Minibinder substitutions against a Bacteroidota sigma-70 region 2 protein

The binder covers a broad, mostly helical surface where aromatic and aliphatic side chains lie among lysines and arginines. This surface belongs to an RNA polymerase sigma-70 region 2 domain-containing protein from Bacteroidota.

Target sequence: MDQLEFRQFNQRQFSDLLKSGDGTMLKALYLRYYKNIEHYVERNSGSSDDAKDIYQEAFTAVWRNVQLDRFVPNDEGEFAAYLSRVAKNKWIDELRKNKNKHQVSMDGEHELSMVSEMEADQTDAYIDTVKRQYKHLGERCRELLGRFYFHKQSLRKIAAIFDWTEASAKNNKYRCLKQLRELVLKGVNNG

Starting minibinder, 65 residues in three helices: MTKEELKEFLSFMFDLLEEIDDPGFDELKEEAIRAQAEKFGMTIVQARIIIDLLIDAVSDADDDQ

In silico complex, binder last:
Amino acid sequence: MDQLEFRQFNQRQFSDLLKSGDGTMLKALYLRYYKNIEHYVERNSGSSDDAKDIYQEAFTAVWRNVQLDRFVPNDEGEFAAYLSRVAKNKWIDELRKNKNKHQVSMDGEHELSMVSEMEADQTDAYIDTVKRQYKHLGERCRELLGRFYFHKQSLRKIAAIFDWTEASAKNNKYRCLKQLRELVLKGVNNG
Amino acid sequence: MTKEELKEFLSFMFDLLEEIDDPGFDELKEEAIRAQAEKFGMTIVQARIIIDLLIDAVSDADDDQ
Repeated sequence: MDQLEFRQFNQRQFSDLLKSGDGTMLKALYLRYYKNIEHYVERNSGSSDDAKDIYQEAFTAVWRNVQLDRFVPNDEGEFAAYLSRVAKNKWIDELRKNKNKHQVSMDGEHELSMVSEMEADQTDAYIDTVKRQYKHLGERCRELLGRFYFHKQSLRKIAAIFDWTEASAKNNKYRCLKQLRELVLKGVNNG
Repeated sequence: MTKEELKEFLSFMFDLLEEIDDPGFDELKEEAIRAQAEKFGMTIVQARIIIDLLIDAVSDADDDQ
């Protein structure tokens, strides 16, 4: 099956192909997204070896979730987005372990746990506020911001998708972020 | 952290997001991140993680939880 026929298939059939465990397809998917995760890990205090370990763990976890029907991707894009999310979360967890490394952990597991939980709670509180307010954005703003910041699409590509000029895409990105900022800061005031 | 400190920190994060013209980081953004991380008692690694989590949260429109 070539790539064009694959994309034209029913979304249910993409998930079925993943569940079949076709070694050729799995290898192609594995290789296709590795560099994105490697760059992320290396930008965030990791080595190439760290990236190999994290990506393998993430890919295995996503593959297992597909096998168990815990994750049913509709297409390759949804698979890639979930894989990237899992890999980043695993790396963040690894960085939290490095933060709590040997020189702090020798005071005991309870102290290490409390410090780690405090920093995680602060991070989660910031993220939860943004996530709550993001859901109040209009559909176009959510799609634009997701394409740019999460899927790493250029403003040129986004403009083509929305049938906009590149300048219009840049202006709309700014307006959408300004809306989100106002919602988030207002949400902090309301507690 | 007080409400005002939280608002100041979040405003800084939105300033950084608004300055991204390419989805990757650049050298100017890294220097700004370092300065603010020190202001809030964070390591630069912690600040980078928060920025990436904010980016993920903004993009979490496909969350089927």

All structures here are models, and every effect on binding is computed from them rather than measured. Each variant is made from the running best, initially the starting design, and compared with it. Substitutions are always in the binder.

The first variant combines F14D and V45Q. Phe14, in helix 1, rests against target Leu180, Arg181 and Val184, while Val45, in helix 3, grazes target Ser45. The variant is predicted to bind far worse and is dropped. It cannot be placed reliably on the target. Putting a carboxylate against a hydrophobic patch is a plausible cause, though this pair cannot separate the two effects.

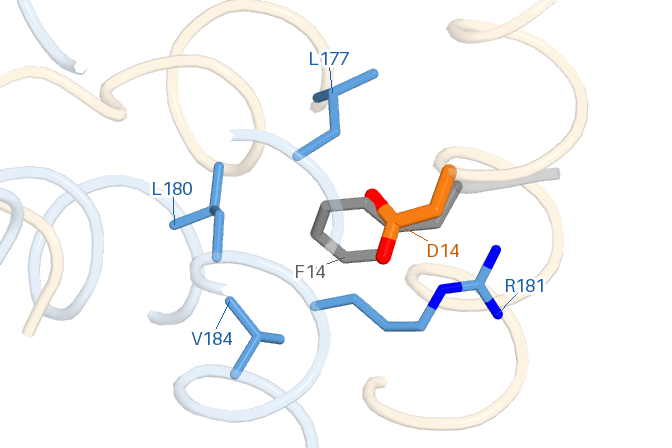
F14D laid onto the earlier pose, with the old side chain gray, the new one orange, and target Leu177, Leu180, Arg181 and Val184 blue. Dashes in these pictures mark polar contacts in a single prediction; the text follows the consensus of the predictions, so the two can differ.

I49W and D52L both alter helix 3. Ile49 lies against target Ile92 and Leu95, and Asp52 hydrogen-bonds to target Tyr40. Predicted binding is about the same, so neither is kept. The binder shifts, and neither new side chain holds a steady contact. Gains elsewhere, including a backbone hydrogen bond between binder Gly24 and target Phe148, may offset the losses.

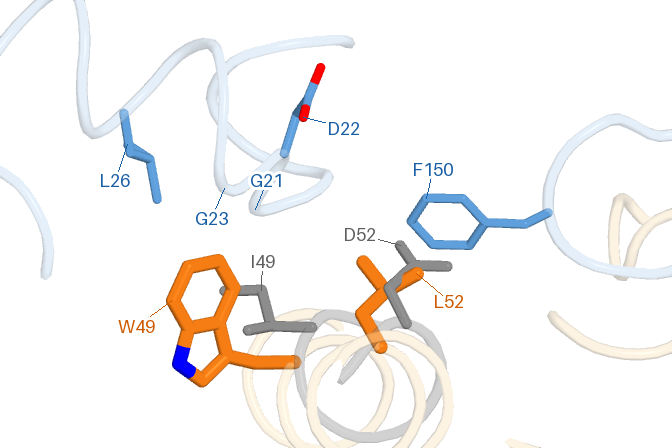
I49W and D52L, with the old binder laid onto the new pose, near target Asp22, Leu26 and Phe150.

I50H replaces a helix 3 isoleucine that only brushes target Thr123 and Ile127. This variant is predicted to bind far better and becomes the running best. His50 packs against target Met118, Thr123 and Tyr126 and hydrogen-bonds to the tyrosine. A flat ring with polar nitrogens probably suits this partly polar site because it offers both packing and hydrogen bonding.

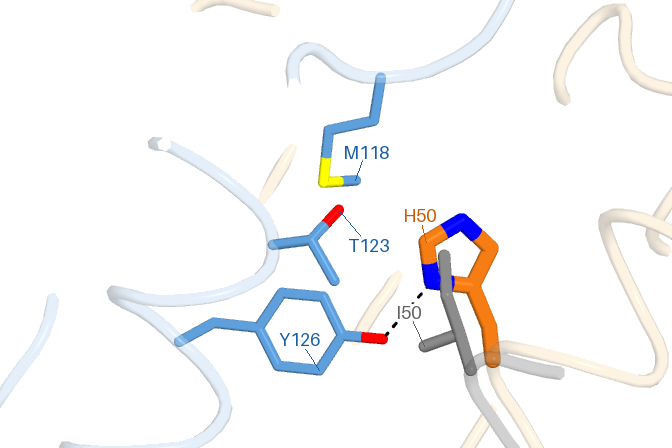
I50H with target Met118, Thr123 and Tyr126.

D60G and D62G remove two carboxylates from the binder's tail. Asp60 skims target Tyr134 and Lys135, and Asp62 has no lasting partner. The prediction is essentially unchanged, and both aspartates stay. Gly60 remains in faint contact with Tyr134, and Gly62 makes no steady contact, suggesting there is little to lose here in this design.

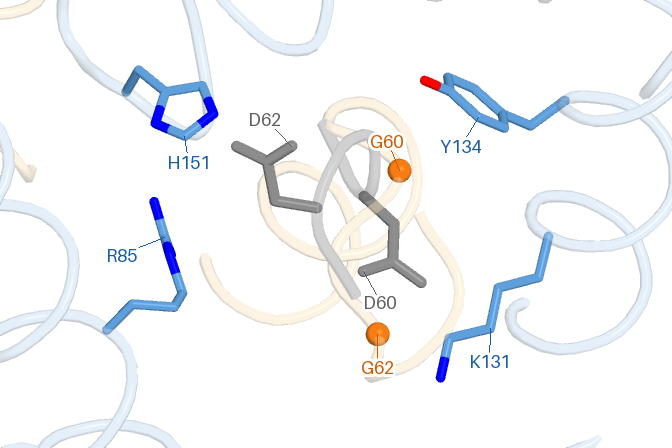
D60G and D62G with target Arg85, Lys131, Tyr134 and His151.

Next come S11N and D21N. Ser11, in helix 1, sits at the edge of target Arg181 and Leu185, while Asp21, in the following loop, forms a salt bridge with target Lys170. The pair is predicted to bind about as well as the running best and is set aside. Asn11 hydrogen-bonds to Arg181, and Asn21 leans on Lys170 and hydrogen-bonds to target Lys173. These bonds may roughly repay the lost charge pair.

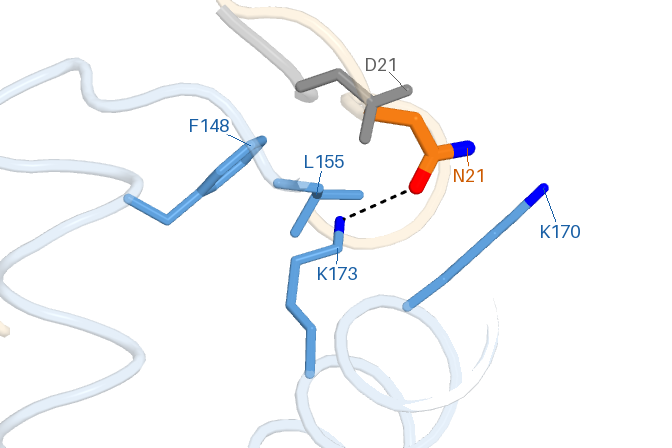
D21N with target Phe148, Lys170 and Lys173.

D21S alters the same loop aspartate, the partner of target Lys170. Predicted binding again holds level, and the running best stands. Ser21 merely grazes target Phe148. The salt bridge seems to be worth little, as is common where water competes for the charges.

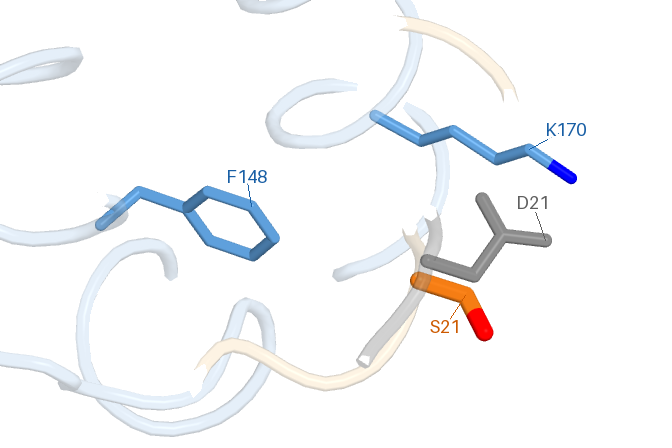
D21S with target Phe148 and Lys170.

F9Y adds a hydroxyl to a helix 1 ring that contacts target Met118 and Tyr126. The variant is predicted to bind worse, so Phe9 stays. Tyr9 hydrogen-bonds to Tyr126 but leaves Met118. Binder Leu6 also loses Tyr126, and binder His50 loses target Thr123. Accommodating the hydroxyl apparently costs more in packing than its bond returns.

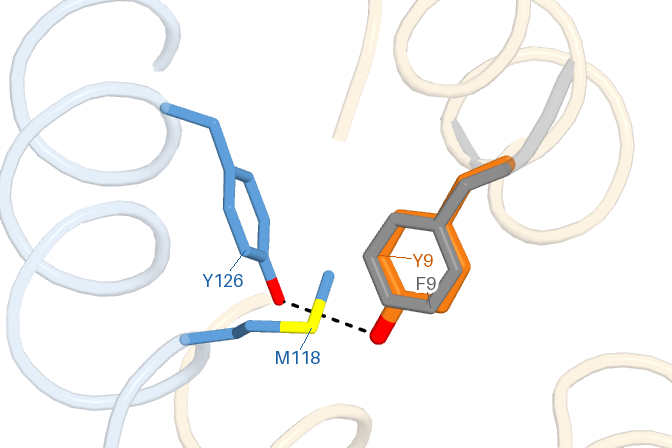
F9Y with target Met118 and Tyr126.

G41Y places an aromatic ring in the loop before helix 3, where Gly41 lightly touches target Val115 and Ser116. Predicted to bind far worse, the variant is discarded. No dependable bound arrangement emerges, so contacts cannot explain the result. The turn may need backbone angles that favor glycine, or may lack room for a ring.

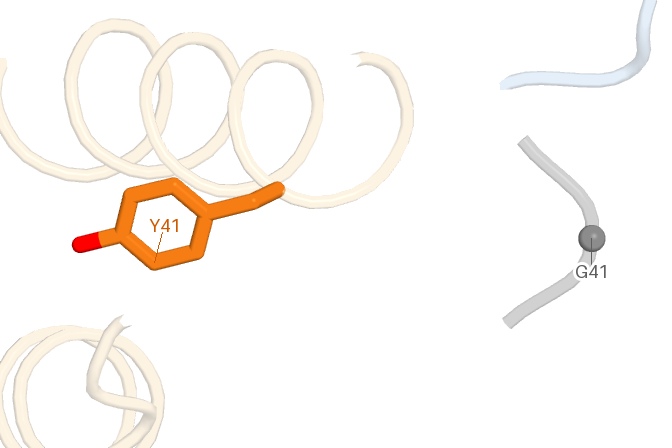
G41Y laid onto the earlier pose, with no target residue near enough to draw.

D21S returns alongside Q36L. Asp21 pairs with target Lys170, while Gln36, in helix 2, has no steady target contact. Together they are predicted to bind better, and both enter the running best. Ser21 brushes target Phe148, Leu155 and Lys173, and Leu36 stays off the interface, while binder Met1 and Phe9 gain contact with target Val115. Since D21S alone is neutral, Q36L appears to matter, by itself or in combination. Leucine may help settle the helical bundle, but it has no target contact that explains the gain.

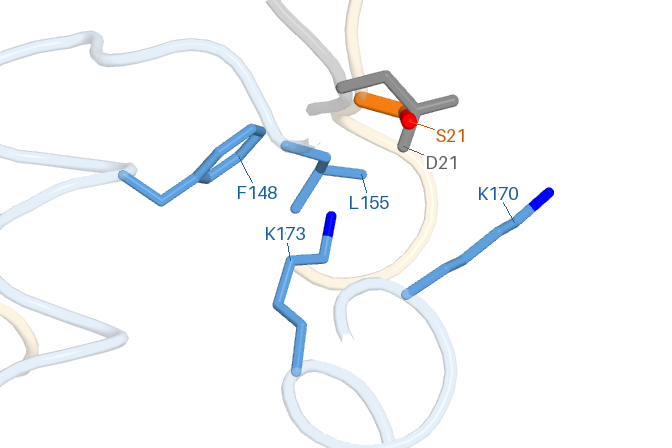
D21S with target Phe148, Leu155, Lys170 and Lys173.

D60G is now tried alone, in a design where Asp60 rests on target Tyr134. The variant is predicted to bind better and takes over as the running best. Gly60 hardly reaches Tyr134, but binder Asp62 now packs against target Lys131. Flexibility just past helix 3 may let the tail settle. That would fit the lack of gain when Asp62 is replaced too, although that variant has a different background.

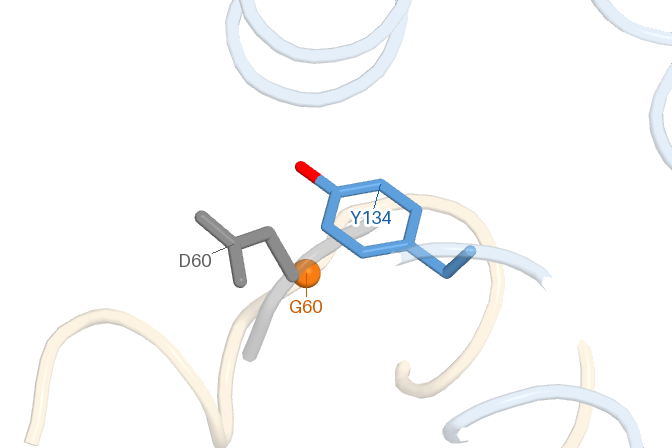
D60G with target Tyr134.

V58A trims a residue near the end of helix 3 that sits against target Tyr149 and Leu180. There is no clear change in predicted binding, and valine is retained. Ala58 makes only glancing contacts, but binder Leu17 picks up target Leu177 and binder Ile20 picks up Tyr149, which may compensate.

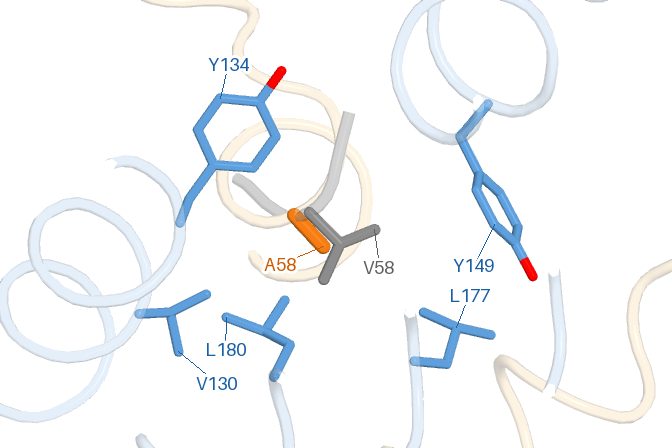
V58A with target Val130, Tyr134, Tyr149 and Leu180.

F14L puts an aliphatic side chain in place of the helix 1 ring spanning target Leu180, Arg181 and Val184. The result is predicted to bind worse and is not carried forward. Leu14 keeps only Arg181. Hydrophobic character alone seems insufficient, and the patch probably needs the ring's breadth.

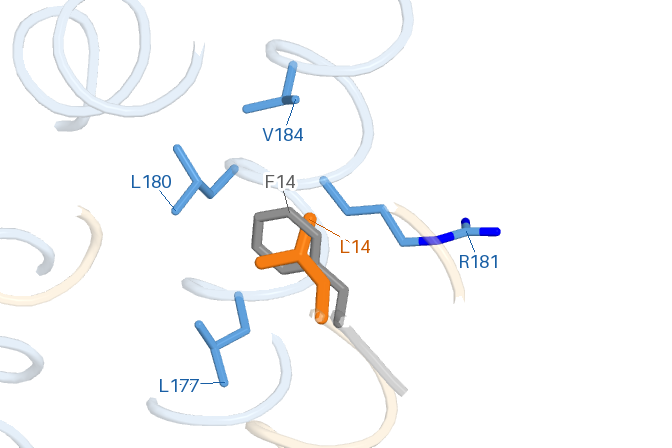
F14L with target Leu177, Leu180, Arg181 and Val184.

V45Q, this time by itself, changes a helix 3 valine on the fringe of target Asn44, Ser45 and Leu95. It is predicted to bind much the same, leaving the running best in place. Gln45 finds no stable partner. This tolerance points to F14D as the likely source of the first variant's large loss, allowing for the changed background.

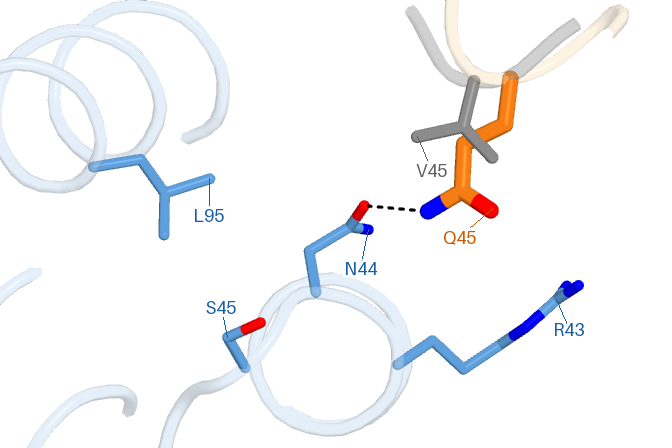
V45Q with target Arg43, Asn44, Ser45 and Leu95.

K7N shortens a helix 1 lysine that lies along target Leu185, Val188 and Asn189 and hydrogen-bonds to the last. Predicted binding scarcely moves, and Lys7 stays. Asn7 preserves the Leu185 contact and the bond to Asn189, so the positive charge looks dispensable.

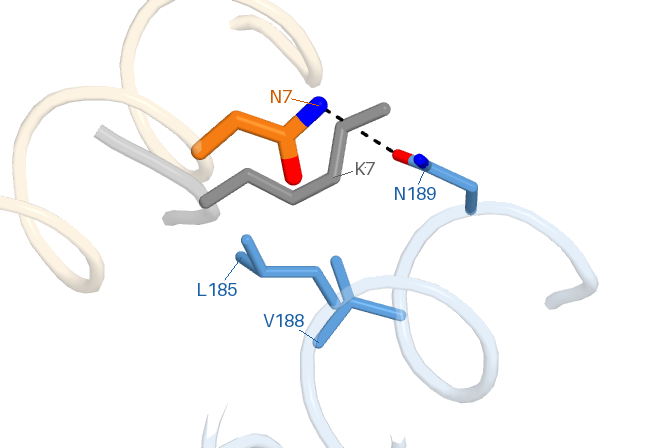
K7N with target Leu185, Val188 and Asn189.

S11W and D22I change helix 1 and the loop after it. Ser11 just reaches target Arg181 and Leu185. Binder Asp22 nestles against target Phe148, Ser154 and Leu155 and hydrogen-bonds to the Leu155 backbone. The pair is predicted to bind worse and is dropped. Trp11 lies against Arg181 and Leu185, but Ile22 only skims Phe148, and binder Phe14 loses target Val184. The lost hydrogen bond, crowding of Phe14 by tryptophan, or both could be responsible.

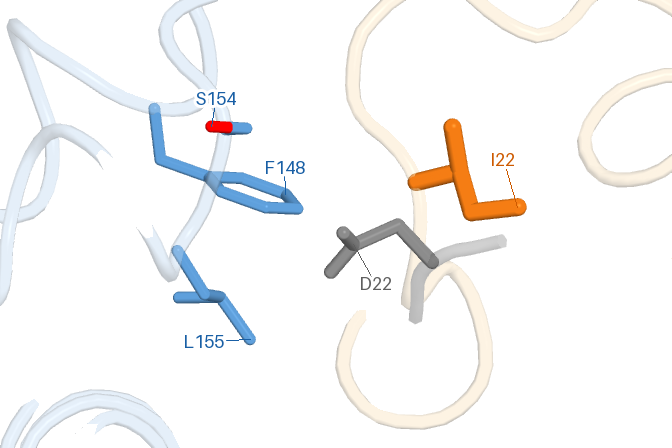
D22I with target Phe148, Ser154 and Leu155.

The best design overall carries D21S, Q36L, I50H and D60G, and is predicted to bind far better than the start, with a confidently modelled interface.

Final sequence: MTKEELKEFLSFMFDLLEEISDPGFDELKEEAIRALAEKFGMTIVQARIHIDLLIDAVSGADDDQ

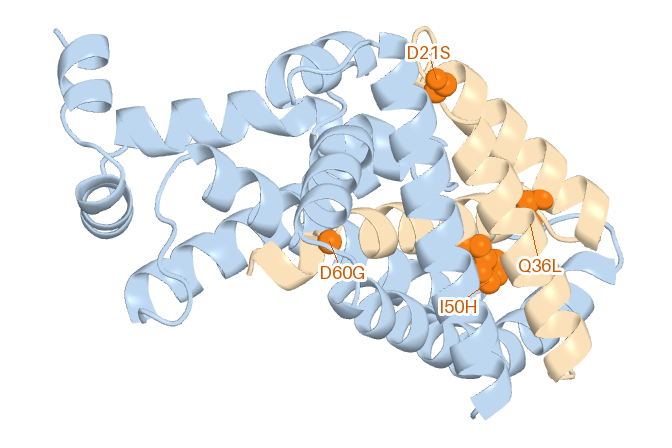
The final complex, with the target pale blue, the binder pale orange and side chains that differ from the start as orange spheres.

Against this target, the predictions favor two ring-shaped anchors on the binder: phenylalanine at 14, covering target Leu180, Arg181 and Val184, and histidine at 50, packing between target Thr123 and Tyr126 with a hydrogen bond to the latter. Nonpolar binder residues Leu6, Phe9, Leu10 and Met13 also gather around that tyrosine. In the model, binder Asp15 pairs with target Arg181 and binder Asp22 bonds to the target backbone, though neither is tested alone. Glycine is favored at binder positions 41 and 60, as is Leu36 together with Ser21, while positions 7, 45 and 58 tolerate the single substitutions tried.

The predictions argue against a smaller or acidic residue at 14, a hydroxyl on the ring at 9, a bulky ring at 41, and the combination of Trp11 with Ile22. Added hydrogen bonds appear most useful when they come with added packing.